# An antibody Fv against a Methylococcales type VI lipoprotein

A phenylalanine on a short helix is the landmark of this site, with a strand on one side and a polar loop on the other. The target is a type VI lipoprotein IgE-like C-terminal domain-containing protein from Methylococcales, possibly a single domain of it. All structures and effects on binding here come from computer prediction, with none measured at the bench.

Target: MPTFRKIVRLALLSLFLAACSSEMTAPPALVFDVTANAQTNNGGLFYFIVRSSNDKQFVLESYQDVAGKAFSDPPDTNQIGIFSIVPGTKQECTVSPPAQGTIALYFLYTQPGSQWKKLLSTPLANKYNINLTATSQVEIREPKPWYLSWF

Starting heavy (VH) and light (VL) chains: VH: QVQLQQSGAELAKPGASVNLSCKASGYTFRRHIMHWVKQRPGQGLEWIGYIVPIDGLKSYNQQFKDKATLTADKSSSTAYMQLSRLTYEDSSVYYCARTFHHYYDFLLAMDVWGTGTTVTVSS VL: DVLMTQIPLSLPVSLGDQASISCRSSQNLLRSNGNNMLEWYLQKPGQSPKLLIYKVSDRFSGVPDRFSGSGSGTDFTLKISRVEAEDLGVYYCFQSRVLPLTFGSGTKLEIK

Backbone model:
């Protein structure tokens, strides 16, 4: 039964396509591949938060602002993702990007330095590689297209 | 008041599966990690794993990785554990337990425990 | 896996005695922030476990001050200054530093 999950997913997808005169495509996905060093955040689990933002909002948002809204119910309208990060792992985090504007990334470290938040440049890529270092620095890269990696 | 209400006793045959539930009340379920712990009759405590309800992240003790499946439903404030391919060694009391909430000092101490669910595997 | 060794396995006492329970971990439980990630739980007969102490020495809400925890690194101690009848049961140490999280084997505190 190695393909049971694949069979179920394929059946659900084909039912969707067959049952719907479908005027809309699936929402775009924005993927963060997060690699956390084992010493990130002193080895303690922490939250990675994704928010819709802009230059002005990003500058004004404090750690307490972001942390205070992280678990609100209903979810804060600008918060588009919250993920727990286990130091020493690689995790894939997927969100739906905002219709307009850009995204800010927040890392709720126990002792945040200057590197707890990052604003992404527009236009947004569909995938980012995030490396969280042993000293809790945040390194963000877009993966190169396969044809550029040959150079 | 903070409570973790666990589902009733289960009697199952070897090879079967059971689903255990742990319903939370009196606190904000999505803010707290939920652990699961096993205790065989007259024995000590064994950590099975935890689930983070806000994002569904799971961590398992390797001994239970092919035995237990943890899920959480934020809308019903309920954590679940499925035990599969039951053997006589799975006869135990199973506890759920939550952690402190601390978004910047992540503690894994279990401050509130459920009442326990007894699973008995017999032919 | 981090092995948690408790000594003694059984501790008979008279009411009013001081009791001391040892817990040793096979790995250092100190995080770089200065916290040792060690907890103590009490399971009274027929009850679910209850948290007594976290971060070695911090008493959980409602825990009497006759309970105290000490130690660092790999060696930890729980002390009860004057044992009362409600203190009887099985005490477990627990490390929350390294996955998988692990309990000690337990120490049964019982009347002589």
């Amino acid at each position: 039964m190695p393909t049971f999950r694949k069979i179920v997913r394929l059946a659900l997808l084909s039912l969707f396509l067959a049952a719907c005169s479908s005027e809309m495509t699936a929402p775009p996905a924005l993927v963060f591949d997060v690699t956390a060093n084992a010493q990130t955040n002193n080895g303690g689990l922490f939250y990675f938060i994704v928010r819709s933002s802009n230059d002005k909002q990003f500058v004004l948002e404090s750690y307490q602002d972001v942390a205070g809204k992280a678990f609100s119910d209903p979810p804060d309208t600008n918060q588009i993702g919250i993920f727990s990060i286990v130091p020493g792992t690689k995790q894939e985090c997927t969100v739906s990007p905002p219709a307009q504007g850009t995204i800010a990334l927040y890392f709720l470290y126990t002792q945040p330095g200057s590197q707890w938040k990052k604003l992404l440049s527009t236009p947004l890529a569909n995938k980012y590689n995030i490396n969280l270092t042993a000293t809790s620095q945040v390194e963000i890269r877009e993966p190169k297209p396969w044809y550029l990696s040959w150079f | 008041q903070v409570q973790l209400q666990q589902s009733g006793a289960e009697l199952a045959k070897p090879g079967a599966s059971v689903n255990l539930s742990c319903k939370a009340s009196g606190y904000t379920f999505r803010r707290h990690i939920m652990h699961w712990v096993k205790q065989r009759p007259g024995q000590g405590l064994e950590w099975i794993g935890y689930i983070v309800p806000i994002d569904g992240l799971k961590s398992y003790n390797q001994q239970f990785k092919d035995k237990a499946t943890l899920t959480a439903d934020k809308s019903s404030s309920t954590a679940y554990m499925q035990l599969s391919r039951l053997t006589y060694e799975d006869s135990s009391v199973y506890y759920c337990a939550r952690t402190f909430h601390h978004y910047y000092d992540f503690l894994l101490a279990m401050d509130v425990w459920g009442t326990g669910t007894t699973v008995t595997v017999s032919s | 896996d981090v092995l948690m060794t408790q000594i003694p396995l059984s501790l008979p006492v008279s009411l009013g005695d001081q009791a001391s329970i040892s817990c040793r971990s096979s790995q250092n439980l100190l995080r770089s922030n200065g916290n040792n990630m060690l907890e103590w739980y009490l399971q009274k007969p027929g009850q679910s476990p209850k948290l007594l102490i976290y971060k070695v020495s911090d008493r959980f809400s409602g825990v009497p001050d006759r309970f105290s925890g000490s130690g660092s690194g790999t060696d930890f101690t729980l002390k009860i200054s004057r044992v009362e009848a409600e203190d009887l049961g099985v005490y477990y140490c627990f490390q929350s530093r390294v996955l998988p999280l692990t309990f000690g084997s337990g120490t049964k505190l019982e009347i002589k």

Numbering runs sequentially along each chain, with no antibody scheme. Binder residues are labelled heavy or light.

At the start, all three heavy CDRs reach that phenylalanine, target F71. CDR-H2 also lies along target I82 to V86, while CDR-L1 meets target N42. Each trial alters the baseline, the best design so far.

## Trial 1: heavy R31D/F106Y

Predicted affinity of heavy R31D/F106Y versus the baseline: much lower. Heavy R31 in CDR-H1 rests on target F71, and heavy F106 in CDR-H3 on target L45 and Y47. The variant has no reliable pose. Aspartate brings negative charge near target D73, and tyrosine adds a hydroxyl to a hydrophobic contact; either could be responsible.

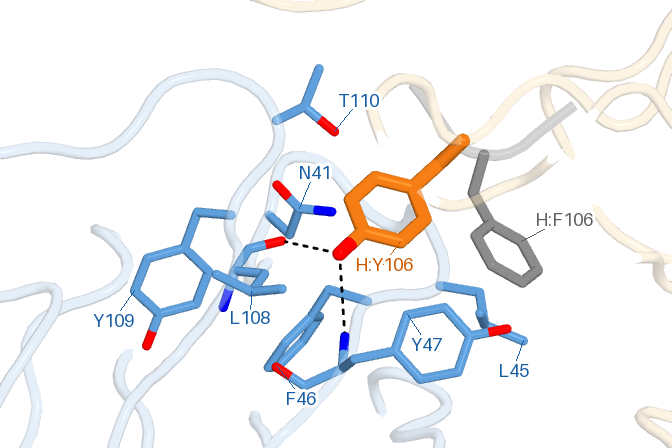
Heavy F106Y near target L45, F46 and Y47, with the old side chain gray, the new one orange and target residues blue. In every panel, a dashed line is a polar contact in that particular model; the text counts only contacts that most of the models share.

## Trial 2: heavy V52G/D55L

The heavy V52G/D55L variant's predicted affinity sinks far below the baseline. In CDR-H2, heavy V52 leans on target S84, while heavy D55 contacts target F83 and hydrogen-bonds to both the backbone and side chain of S84. Glycine removes the valine's bulk, and leucine cannot make those bonds. Both losses may explain why no dependable complex emerges.

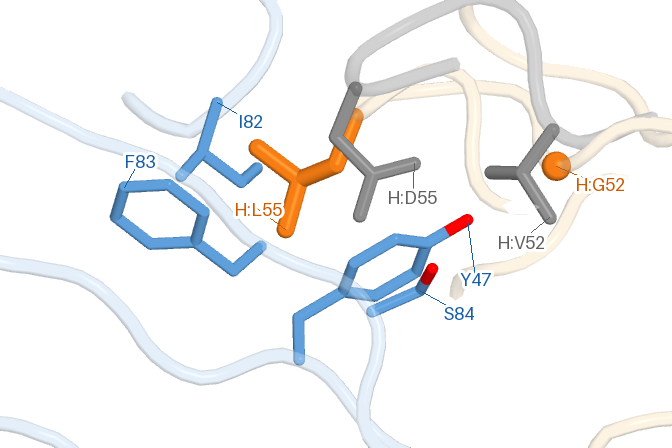
Heavy V52G/D55L laid onto the earlier pose, beside target Y47, I82, F83 and S84.

## Trial 3: heavy R31N, light S32G

Entry note: the heavy R31N, light S32G variant is predicted to bind more tightly than the baseline. Heavy N31 keeps the contact with target F71 and adds a hydrogen bond to its backbone, while heavy R30 loses its own bond there. Light G32 gives up the serine's hydrogen bond to target N42 and only grazes it. A compact amide may suit the helix end, or glycine may relax CDR-L1. Both changes are carried forward, their contributions unseparated.

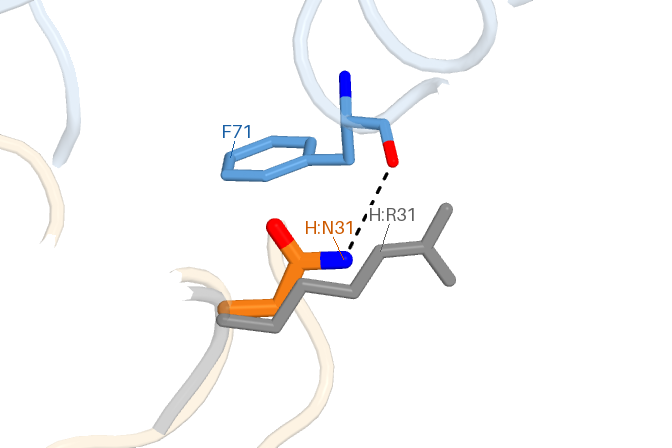
Heavy R31N beside target F71.

## Trial 4: heavy N31R/L57F

Taken together, heavy N31R/L57F appears to disfavor binding in the model. The restored arginine keeps the contact and backbone bond with target F71, and heavy R30 regains its bond there. In CDR-H2, heavy L57 only brushes target S84, V86 and Q91, whereas phenylalanine settles against V86. These added contacts do not explain the decline, and the baseline stands.

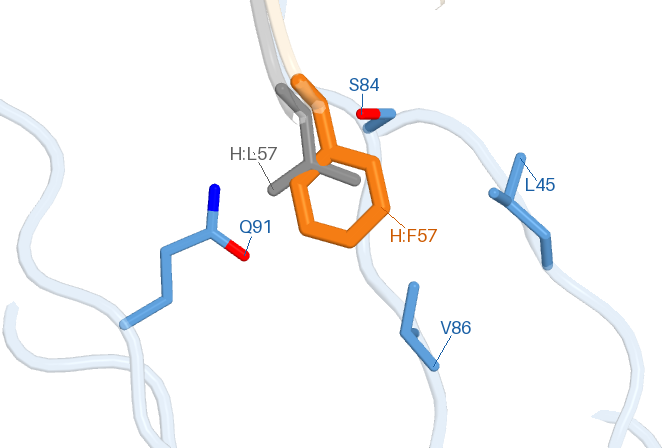
Heavy L57F near target L45, S84, V86 and Q91.

## Trial 5: heavy R30Y/V52L

Heavy R30Y/V52L greatly weakens predicted binding, leaving no trustworthy pose. In the baseline, heavy R30 hydrogen-bonds to the backbone of target S72 and lies against P75. Tyrosine lacks arginine's flexibility and charge, and leucine may crowd target S84 where heavy V52 fits. Both smaller and larger replacements for this valine have now fared badly, though each alongside another change.

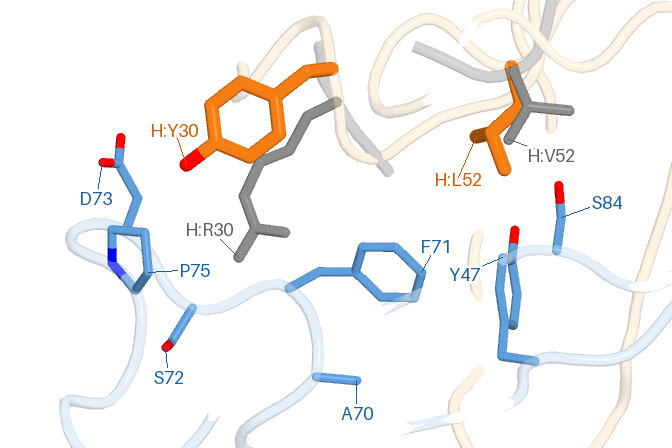
Heavy R30Y/V52L among target Y47, F71, S72, D73, P75 and S84.

## Trial 6: heavy D55N

Predicted affinity of heavy D55N versus the baseline: much lower. This lone change keeps the side chain's size, yet the model can no longer place the binder with confidence. Aspartate offers two charged oxygen acceptors to target S84; asparagine is neutral and swaps one for a donor. The strand therefore seems to need the carboxylate itself, which also fits the leucine result in trial 2.

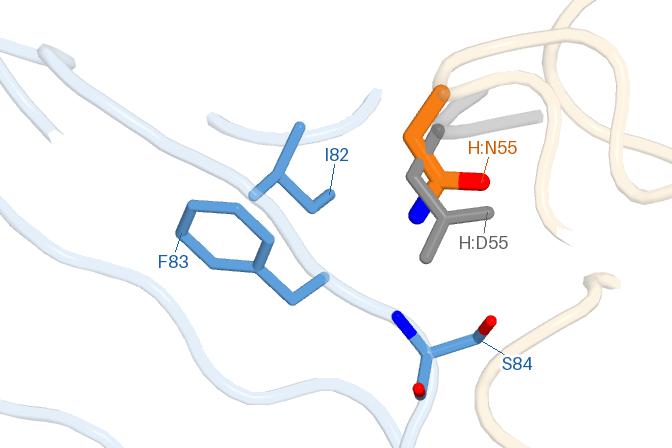
Heavy D55N laid onto the earlier pose, beside target I82, F83 and S84.

## Trial 7: light G32L

The light G32L variant's predicted affinity falls below the baseline. Leucine presses against target N42, which glycine hardly reaches, and heavy L57 gains contact with target V86. More contact brings no benefit here. A hydrophobic side chain may be a poor partner for the polar asparagine, or CDR-L1 may need glycine's flexibility. Glycine stays.

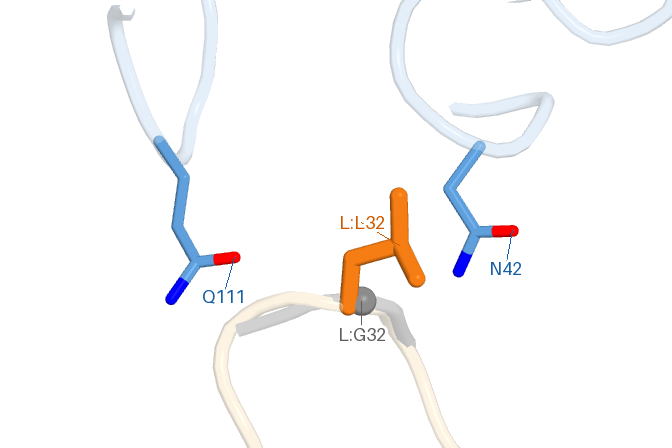
Light G32L near target N42 and Q111, with the old binder laid onto the new pose.

## Trial 8: heavy R30E/Y50I

Entry note: the heavy R30E/Y50I variant is predicted to bind far less tightly than the baseline. Its pose is unresolved. Glutamate cannot donate heavy R30's hydrogen bond to the target S72 backbone and may repel target D73. Heavy Y50 in CDR-H2 only skims target L45 and V86, but its ring could support neighboring loops, so isoleucine may share the blame.

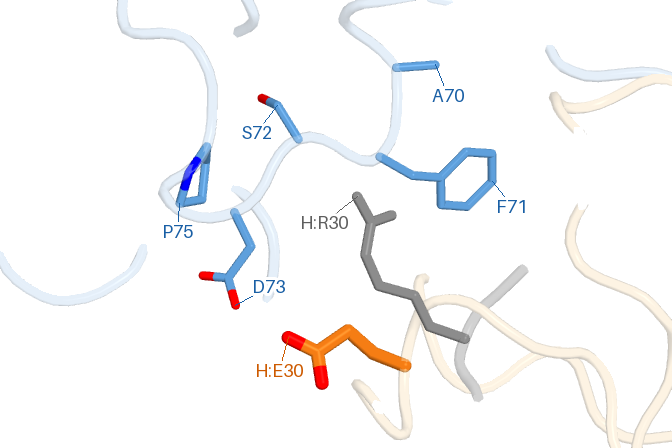
Heavy R30E beside target A70, F71, S72, D73 and P75.

## Trial 9: heavy I54R/F106R

As a pair, heavy I54R/F106R appears to disfavor binding strongly in the model. Heavy I54 in CDR-H2 nestles against target F71 and I82, and heavy F106 against target L45 and F46. With arginine at both positions, no convincing pose remains. Burying charge against these nonpolar surfaces is a likely cost, though neither change is tested alone.

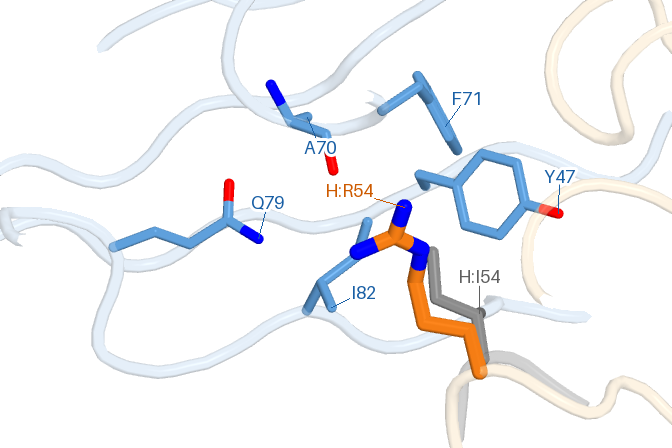
Heavy I54R laid onto the earlier pose, near target Y47, A70, F71, Q79 and I82.

## Trial 10: heavy L57F/Y103G

Heavy L57F/Y103G weakens predicted binding. Phenylalanine again turns a glancing contact into packing on target V86. In CDR-H3, heavy Y103 covers target A67 and F71, while glycine makes no lasting contact; heavy H102 picks up target Y47. Uncovering the helix is a plausible cause, but heavy L57F may contribute.

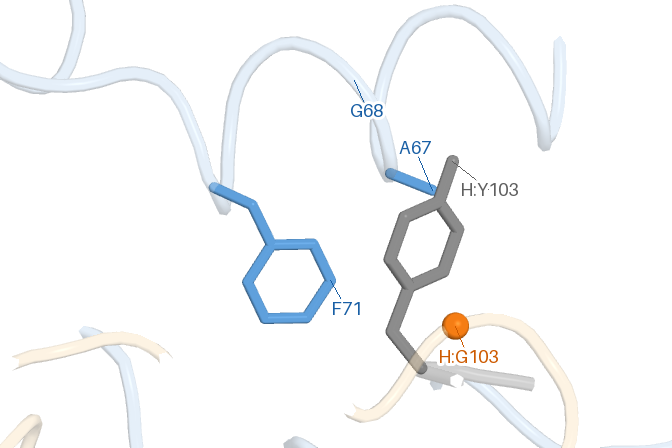
Heavy Y103G beside target A67, G68 and F71.

## Trial 11: heavy P53I, light N33D

Predicted affinity of heavy P53I with light N33D versus the baseline: higher. Neither proline nor isoleucine at heavy position 53 touches the target consistently, and light D33 grazes target N42 just as the asparagine does. The contacts do not explain the gain. Removing proline might let CDR-H2 settle differently, but that is conjecture. Both changes enter the baseline.

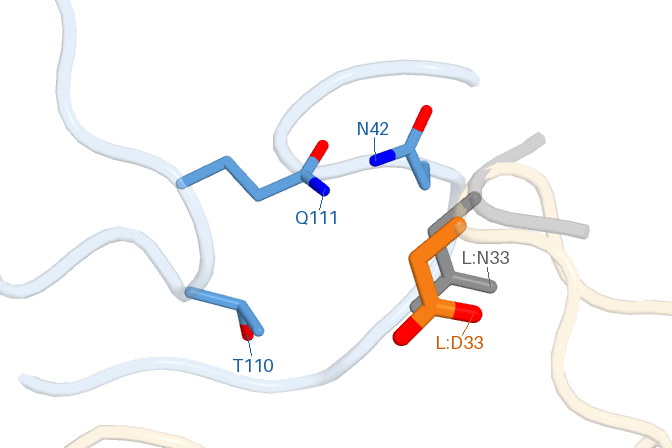
Light N33D near target N42, T110 and Q111.

## Trial 12: heavy H101I

The heavy H101I variant's predicted affinity drops below the baseline. The CDR-H3 histidine lies against target F71, whereas isoleucine holds no stable contact, and heavy Y103 loses its packing on target Y63. A flat ring probably meets the phenylalanine better than a branched chain does, and may help position the rest of the loop. Histidine is kept.

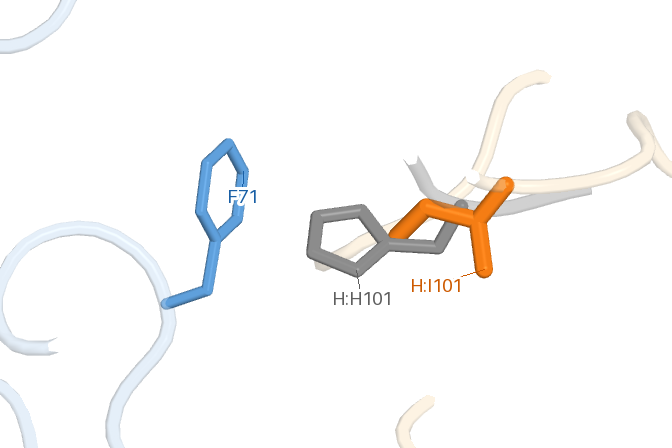
Heavy H101I beside target F71.

## Trial 13: light D33V

Entry note: the light D33V variant is predicted to bind more tightly than the baseline. Valine gives up the aspartate's faint contact with target N42, but light R31 now packs against target N42 and G44. The benefit seems indirect: removing the negative charge may free that arginine or reshape CDR-L1. Valine joins the baseline.

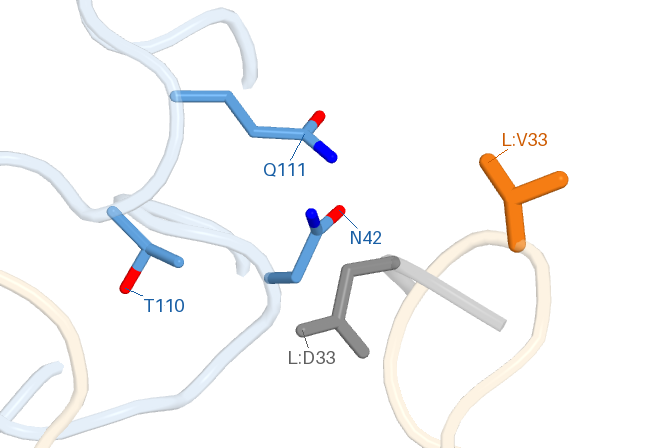
Light D33V near target N42, T110 and Q111.

## Trial 14: heavy L57F, light V33D

Taken together, heavy L57F and light V33D appear to disfavor binding strongly in the model. Phenylalanine contacts target V86, as leucine already does in this baseline. Light D33 packs on target N42, which valine does not, and light G32 gains a backbone hydrogen bond to it, but light R31 loses target G44. Undoing trial 13 plausibly accounts for part of the drop, and the bulkier heavy F57 may add to it. Neither change is kept.

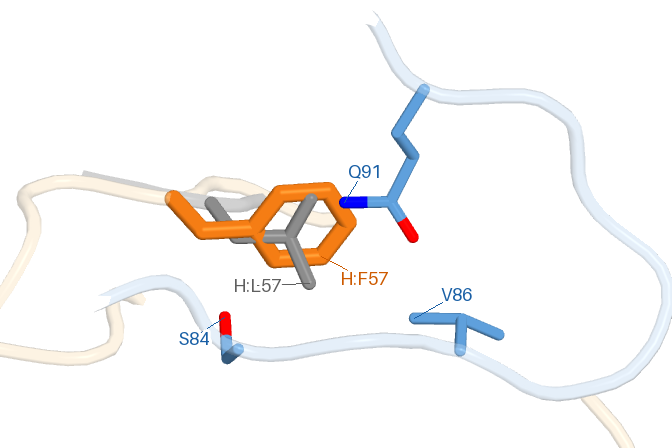
Heavy L57F near target S84, V86 and Q91.

## The resulting design

The best design comes from trial 13 and is predicted to bind far better than the start, with a confidently modelled interface. It carries heavy R31N/P53I and light S32G/N33V.

Final chains: VH: QVQLQQSGAELAKPGASVNLSCKASGYTFRNHIMHWVKQRPGQGLEWIGYIVIIDGLKSYNQQFKDKATLTADKSSSTAYMQLSRLTYEDSSVYYCARTFHHYYDFLLAMDVWGTGTTVTVSS VL: DVLMTQIPLSLPVSLGDQASISCRSSQNLLRGVGNNMLEWYLQKPGQSPKLLIYKVSDRFSGVPDRFSGSGSGTDFTLKISRVEAEDLGVYYCFQSRVLPLTFGSGTKLEIK

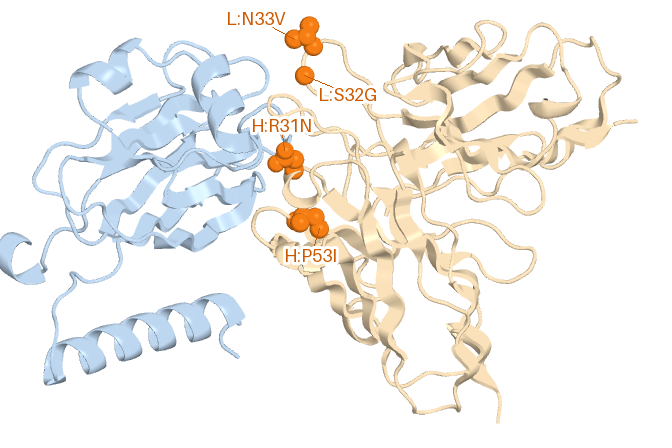
The whole final complex, with the target pale blue, the binder pale orange and side chains that differ from the start as orange spheres.

## What this target wants from a binder

The predictions favor surrounding target F71 with rings and nonpolar side chains: heavy H101, Y103 and I54. Heavy N31 bonds to its backbone, and heavy R30 donates hydrogen bonds to the backbones of target A70 and S72. Heavy F106 covers target L45, F46 and Y47, while the untested heavy Y104 and D105 meet target T110.

The sharpest predicted requirement is the heavy D55 carboxylate at target S84, where even asparagine fares badly. Around it, the model favors modest hydrophobic side chains, heavy V52 and L57. In the light chain it prefers G32 and an uncharged V33, with light R31 lying against target N42 and G44.

The predictions argue against leucine at light 32, aspartate at light 33 and isoleucine at heavy 101. Paired changes also warn, less certainly, against acids at heavy 30 or 31, arginine at heavy 54 or 106, and phenylalanine at heavy 57. Extra contact alone, especially with target N42 or V86, is a poor guide to predicted affinity.